The target is a bacterial HTH arsR-type domain-containing protein: MDKQKAARQKSRALVFKALAHPSRLSIVEALVEGEHCVNELTDLLGIDASTTSRHLAILRNAGLIADEKRGACVYYRLQCTCVLTFIECVESVISRRADVDAGVPFEPAPSCRS

The starting design is an 81-residue minibinder: MSESFLRSYLAAAAFVVRVFKDFLSSSSSDDDEELRKLIEKLRRLIEKLNNNNDEVDKKLIEEIDDLSDELHDKFVKKMFG

Predicted structure:
């Protein structure tokens, strides 16, 4: 395996690492619906603005989001929505394993109340 | 609105816990014991957030965020370090 292939695998791992955080996953999901500025994302996350900006920098450095200054605010957008498909594929793998081992699939909260 | 976001956040946090658990299931060393304890701590915080239906607890979300950062940094160091 040459050095070029190893560098690509490292870059792919960096994208995965950027997404392996609940706050960063939530930012990506919010950006699927449209562009948001830092203040809007901070309000959605319920954490402080400096922490939100750090997460945005990590996502931007991984190439997952881009920014555009619009007046007084900087707006962020997804570079590619294919990242959601990747997350869904990983969730499908995890759900199949959970079905075999525990009998409880990974599914979000609404039905868990009953 | 924040209730809907909270449910999405909990799903994302549970996904992260499962990913880290799966990575560690193929490794059995003393170095991994610290990571296993941190993952279990994260899982407990997520359950606490899920069980607290009265209101969104900002302190708990910040604690989950901080712990997730610690786990992320330690995994990156272990895998690439």
């Amino acid at each position: 395996m040459d050095k070029q292939k190893a560098a690509r695998q490292k870059s792919r791992a960096l994208v995965f690492k950027a997404l392996a955080h609940p706050s960063r996953l939530s930012i990506v999901e919010a950006l699927v619906e449209g562009e948001h500025c830092v203040n809007e994302l901070t309000d959605l996350l319920g954490i402080d603005a400096s922490t939100t900006s750090r997460h945005l920098a990590i996502l931007r450095n991984a190439g997952l989001i881009a920014d555009e200054k619009r007046g007084a605010c900087v707006y962020y957008r997804l570079q590619c929505t294919c990242v959601l498909t990747f997350i869904e594929c990983v969730e499908s793998v995890i759900s199949r394993r959970a079905d075999v081992d525990a009998g409880v699939p990974f599914e979000p909260a609404p039905s868990c109340r009953s | 609105m924040s209730e809907s976001f909270l449910r999405s956040y909990l799903a994302a946090a549970a996904f992260v816990v499962r990913v880290f658990k799966d990575f560690l299931s193929s490794s059995s060393s003393d170095d991994d014991e610290e990571l296993r304890k941190l993952i279990e701590k994260l899982r407990r915080l997520i359950e606490k957030l899920n069980n607290n239906n009265d209101e969104v607890d900002k302190k708990l979300i910040e604690e989950i965020d901080d712990l997730s950062d610690e786990l992320h940094d330690k995994f990156v160091k272990k895998m690439f370090g």

The site centers on target Q9 through E29, two helical stretches joined by a loop at A20 and H21, and extends to target residues including L44, L45, R54, H55, F86, V90 and I94. All structures and binding changes here are computed, and none has been measured.

Q: The starting design, our first baseline, has no reliable modelled placement, so the contacts of its helix 1 residues A12 and V19 are unknown. A12H+V19L: keep or toss, binding-wise?

A: Keep; predicted binding improves, making this the baseline. H12 rests against target P22, L25 and S26 and hydrogen-bonds to E29, while L19 meets target F16 and I94. Either larger side chain may help anchor the helix.

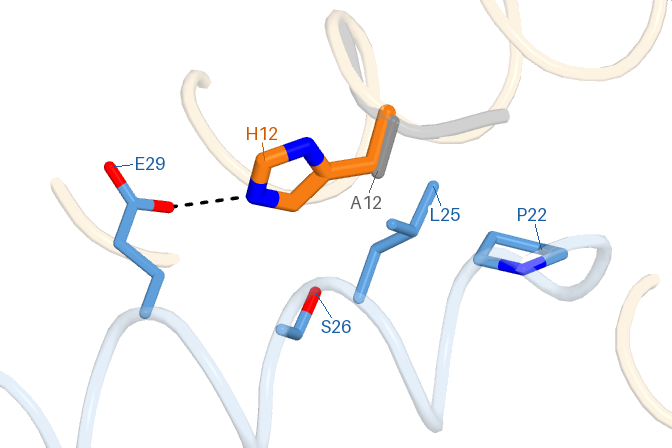
A12H is shown with target P22, L25, S26 and E29, the old side chain gray, the new one orange and target residues blue. In every panel, a dashed line is a polar contact in that particular model; the text follows the consensus of the predictions, so the two can differ.

Q: Binder F23 has no stable contact, while H72 in helix 3 touches target K17 and A20 and hydrogen-bonds to R24 and the K17 backbone. Verdict on F23M+H72G?

A: Strongly beneficial in the prediction, and the new baseline. M23 reaches target F16, which G72 only grazes. Binder F20 also gains target F16, and binder D73 forms a salt bridge with target K17. Removing histidine may let the helices settle better, though neither substitution is isolated.

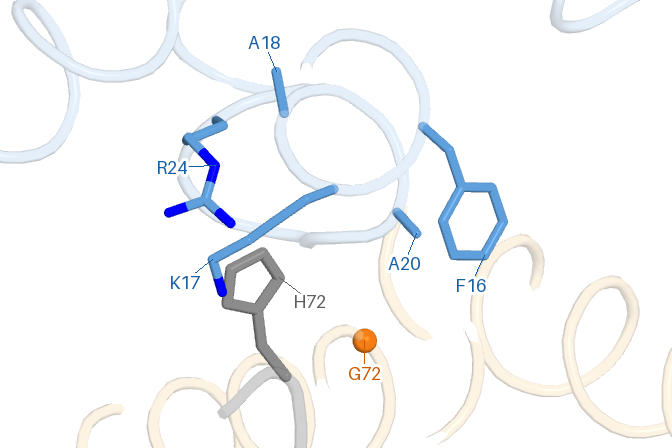
H72G is shown with target F16, K17, A20 and R24.

Q: In helix 1, Y9 touches target P22 and S23, F20 touches target F16 and A20, and S26 has no regular partner. In what direction, if any, would Y9V+F20I+S26T move binding?

A: Sharply downward, as predicted, so the baseline stands. No dependable complex emerges, perhaps because smaller, branched side chains cannot cover what the rings cover.

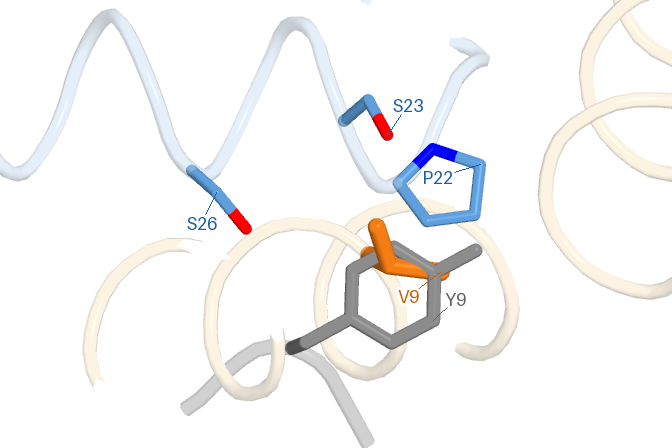
Y9V is overlaid on the earlier pose beside target P22, S23 and S26.

Q: Binder R18 pairs with target E91 and touches I94, while binder Y9 lies on target P22 and S23. Y9S+R18D: keep or toss?

A: Toss; predicted binding worsens greatly, with no reliable placement. Serine removes the ring, and aspartate probably repels target E91. Either could be responsible.

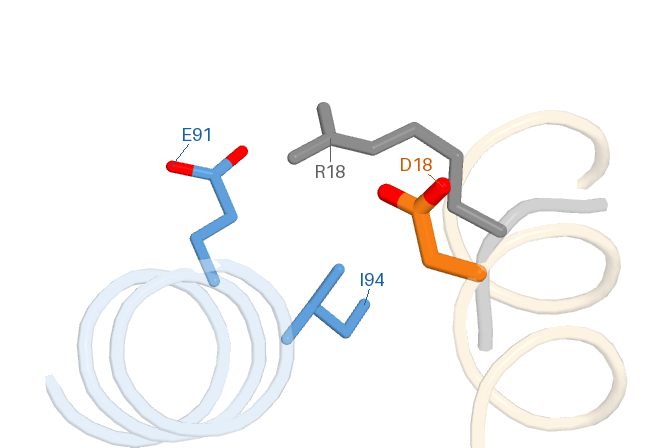
R18D is overlaid on the earlier pose beside target E91 and I94.

Q: Binder Y9 covers target P22 and S23, and V76 in helix 3 touches target A13 and F16. Verdict on Y9F+V76A?

A: Neutral by prediction, so the baseline stays. F9 keeps both contacts, suggesting the hydroxyl is dispensable. A76 still touches target F16.

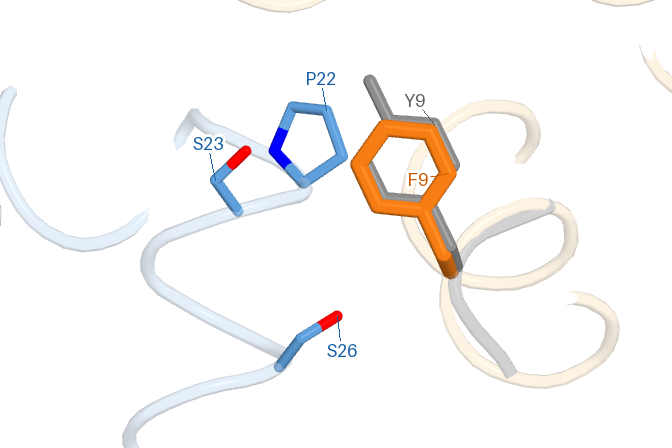
Y9F is shown with target P22, S23 and S26.

Q: Binder H12 contacts target P22, L25, S26 and E29, and binder V16 sits against target A20, H21 and P22. Which way, if any, would H12T+V16M move binding?

A: Far downward in the model, so it is dropped. T12 keeps only target P22 and L25, losing the E29 hydrogen bond, and M16 meets target A20 and L25. Threonine may be too short, or methionine too long for the space beside the loop.

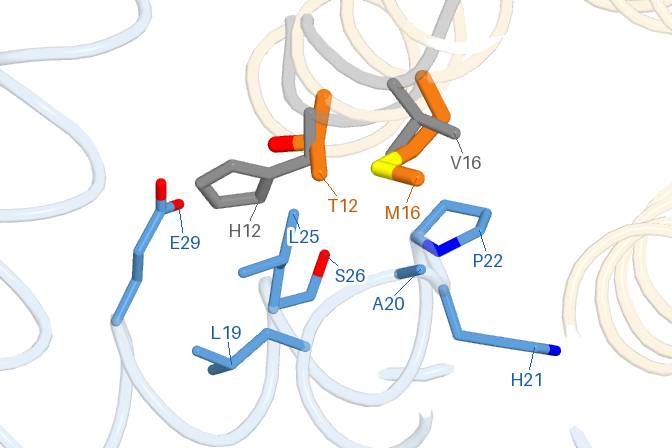
H12T+V16M is shown with target A20, H21, P22, L25, S26 and E29.

Q: Binder Y9 and H12 share target P22, and the histidine hydrogen-bonds to target E29. Y9T+H12E: keep or toss?

A: Toss; computed binding falls steeply, and the placement becomes uncertain. Likely causes are the missing tyrosine ring and a negative charge facing target E29.

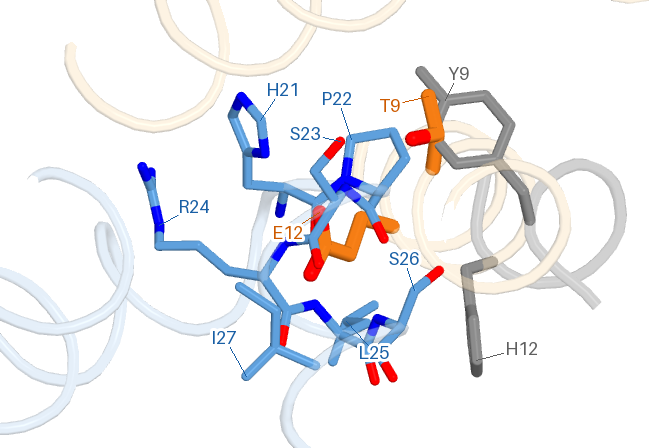
Y9T+H12E is overlaid on the earlier pose near target P22, S23, L25 and S26.

Q: Binder F5 touches target S26, L44 and L45, binder S25 brushes target R97, and binder V76 meets target A13 and F16. Verdict on F5S+S25D+V76Y?

A: Predicted neutral, and not adopted. S5 only skims target L44 and D25 has no lasting contact, but Y76 spans target A13, L14 and K17. Gains along helix 3 may offset losses along helix 1.

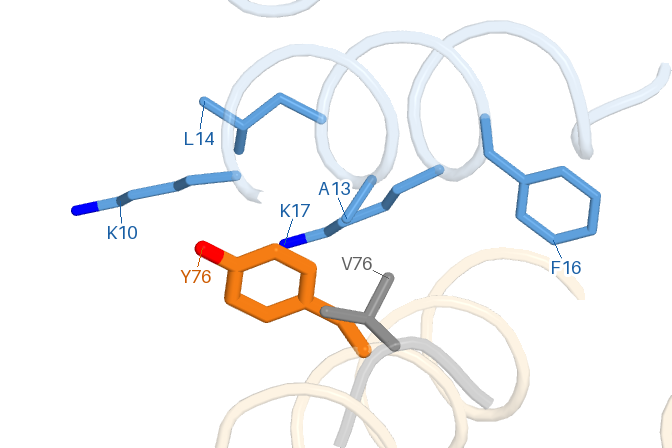
V76Y is shown with target K10, A13, L14, F16 and K17.

Q: Binder F15 lies against target L25, I87, V90 and E91. D69 in helix 3 forms salt bridges with target K17 and R24 and touches H21. Where would F15K+D69Y move binding?

A: Steeply downward, by prediction; the baseline holds. K15 has no stable partner, and Y69 trades the salt bridges for contact with target I58. Lysine probably suits the largely hydrophobic patch poorly, while tyrosine lacks the charge to complement the basic one.

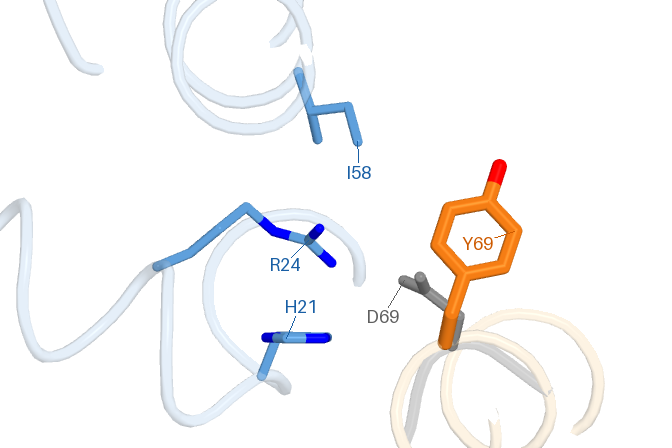
D69Y is shown with target H21, R24 and I58, the old binder overlaid on the new pose.

Q: Binder D22 touches target I94 and pairs with R97, while binder V76 contacts target A13 and F16. D22E+V76I: keep or toss?

A: Either. Predicted binding is essentially unaffected, and the baseline stays. Both substitutions conserve chemistry: E22 retains those interactions, and I76 adds target K17.

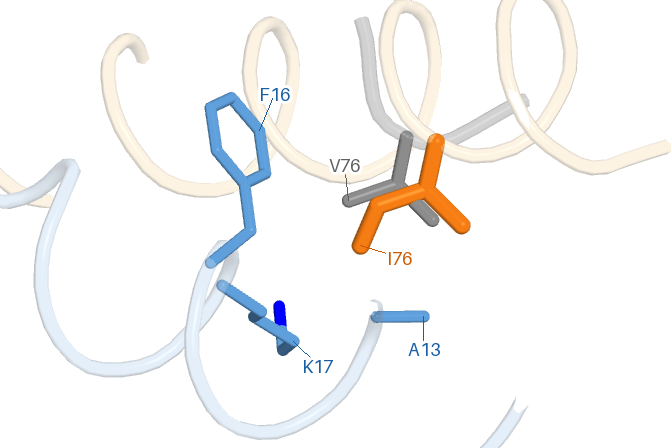
V76I is shown with target A13, F16 and K17.

Q: Binder F20 rests on target F16 and A20, and K58 in helix 3 on target G46. Verdict on F20D+K58S?

A: Detrimental in the model, and discarded. D20 loses those contacts, S58 hardly reaches target G46, and binder M23 leaves target F16. A charge plausibly disrupts this hydrophobic cluster, although K58S may contribute.

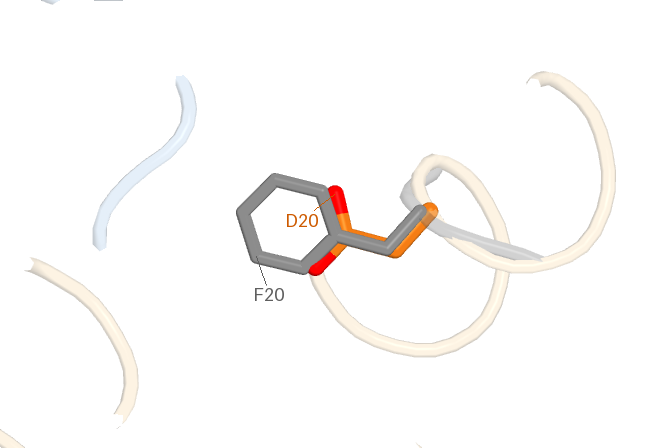
F20D is shown with the old binder overlaid on the new pose and no target residue near enough to draw.

Q: Binder S8 hydrogen-bonds to target E29. In helix 3, E62 has no consistent contact and F80 touches target R12 and A13. In what direction, if any, would S8R+E62R+F80L move binding?

A: Upward, as computed, and this mutant becomes the baseline. R8 forms a salt bridge with target E29, L80 meets target Q9, K10 and A13, and R62 finds no steady partner. The new charge pair is a plausible cause, but is not tested alone.

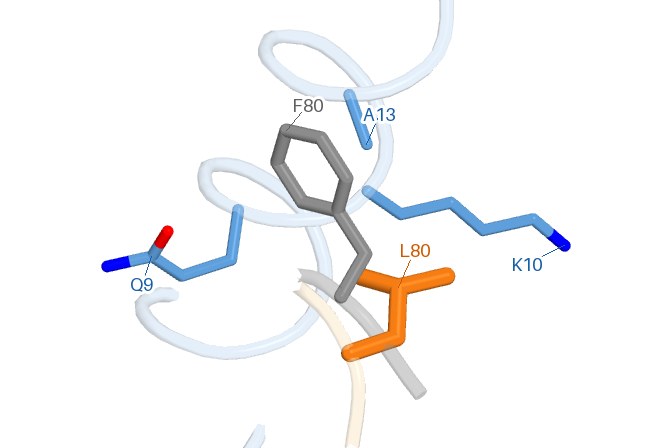
F80L is shown with target Q9, K10 and A13, the old binder overlaid on the new pose.

Q: Binder Y9 touches target P22 and S23, binder V76 now meets target A13 and K17, and I46 in helix 2 has no stable target contact. Y9F+I46T+V76A: keep or toss?

A: Either. Modelled binding is about the same, leaving the baseline in place. F9 preserves the ring contacts, T46 stays unengaged, and A76 only grazes the target, suggesting valine contributes little.

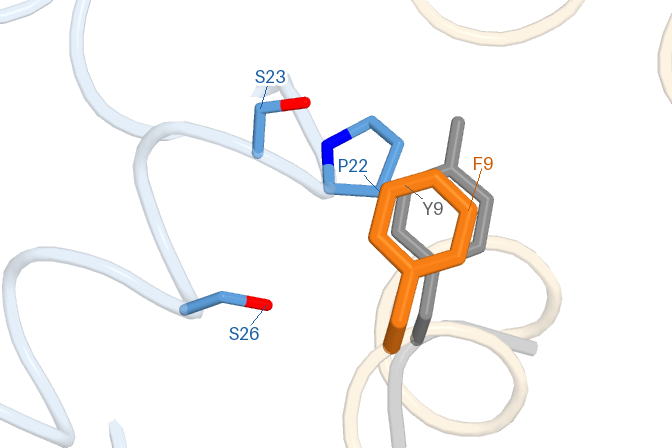
Y9F appears beside target P22, S23 and S26.

Q: Binder F5 covers target S26, L44 and L45, and binder L80 covers target Q9, K10 and A13. Verdict on F5M+L80F?

A: Neutral in the prediction, and not carried forward. M5 retains only target L44, and F80 returns to target R12 and A13. Both ends of the interface seem accommodating.

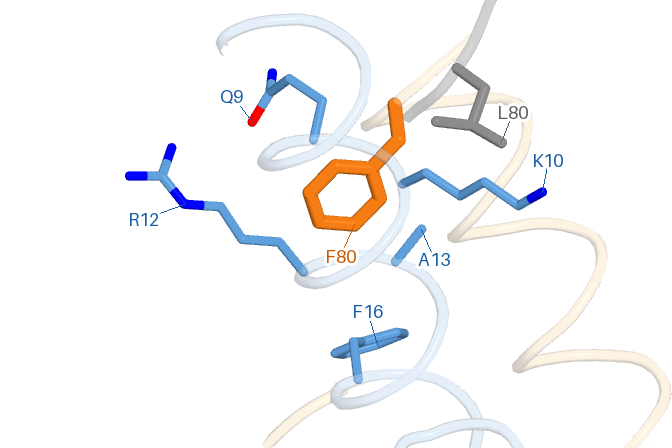
L80F is shown with target Q9, K10, R12, A13 and F16.

Q: Binder S4 lacks a regular partner, and V76 touches target A13 and K17. Which way, if any, would S4A+V76A move binding?

A: No direction; predicted binding stays put, as does the baseline. A4 remains unengaged and A76 keeps target A13, so little seems to be lost.

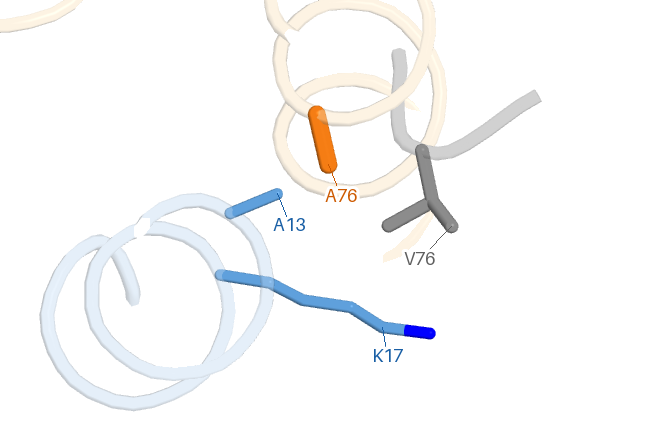
V76A is shown with target A13 and K17.

Q: Binder V76 and L80 together touch target Q9, K10, A13 and K17. V76A+L80F: keep or toss?

A: Either. Computed binding hardly changes, so the baseline remains. A76 meets target A13, F16 and K17, and F80 spreads over target Q9, R12, A13 and F16, apparently an equivalent way to cover this helix.

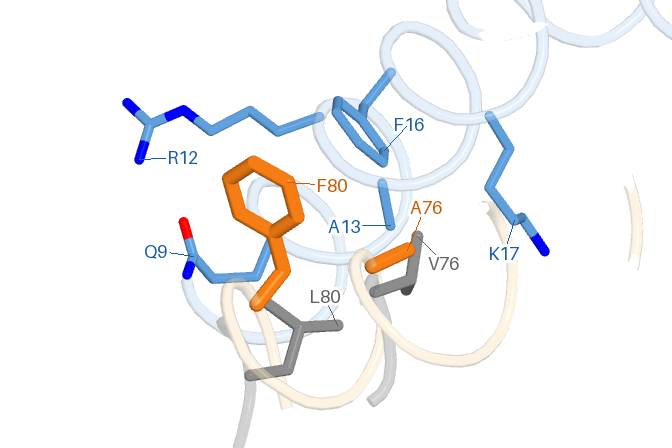
V76A+L80F is shown with target Q9, R12, A13, F16 and K17, the old binder overlaid on the new pose.

Q: Binder loop residue N52 has no lasting contact, M79 touches target A13 and F16, and L80 touches target Q9, K10 and A13. Verdict on N52K+M79F+L80F?

A: Neutral, as modelled, and not adopted. K52 stays unengaged and F79 merely brushes target Q9, while F80 covers target R12, A13 and F16, possibly compensating.

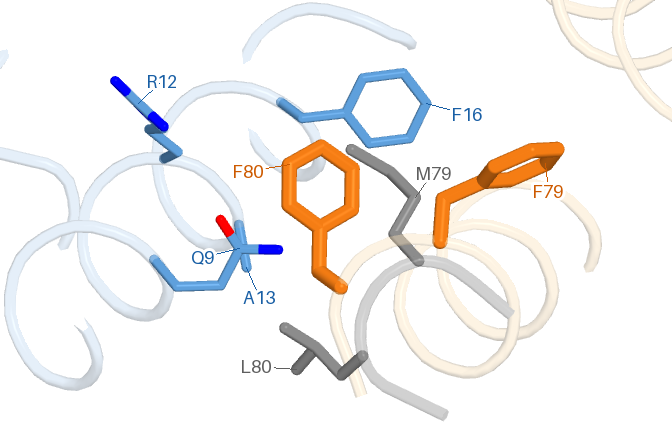
M79F+L80F is shown with target Q9, R12, A13 and F16, the old binder overlaid on the new pose.

The best design carries S8R+A12H+V19L+F23M+E62R+H72G+F80L, has a confidently modelled interface, and is predicted to bind far better than the start: MSESFLRRYLAHAAFVVRLFKDMLSSSSSDDDEELRKLIEKLRRLIEKLNNNNDEVDKKLIREIDDLSDELGDKFVKKMLG

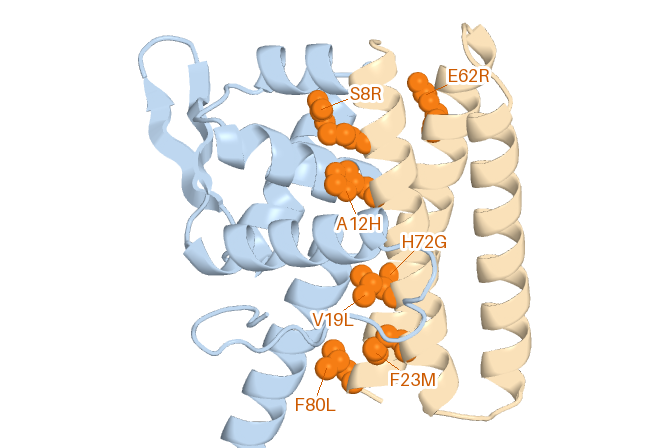
The whole final complex shows the target in pale blue, the binder in pale orange and side chains differing from the start as orange spheres.

The predictions favor a binder that engages this target through helices 1 and 3, though each preference is inferred from combined substitutions. Around target P22, they favor an aromatic ring at binder position 9, histidine at 12 and compact valine at 16, with binder H12 and R8 addressing target E29. Hydrophobic binder F15 suits target F86, V90 and I94, while binder L19, F20 and M23 cover the patch at target F16 and A20. On helix 3, they favor glycine at 72 and acidic D69 and D73 facing target R24, R54 and K17. Binder positions 5, 76, 79 and 80 appear more forgiving.

The predictions disfavor small side chains at binder position 9, charges at 15 or 20, acids at 12 or 18, losing the acid at 69, and the pairing H12T+V16M.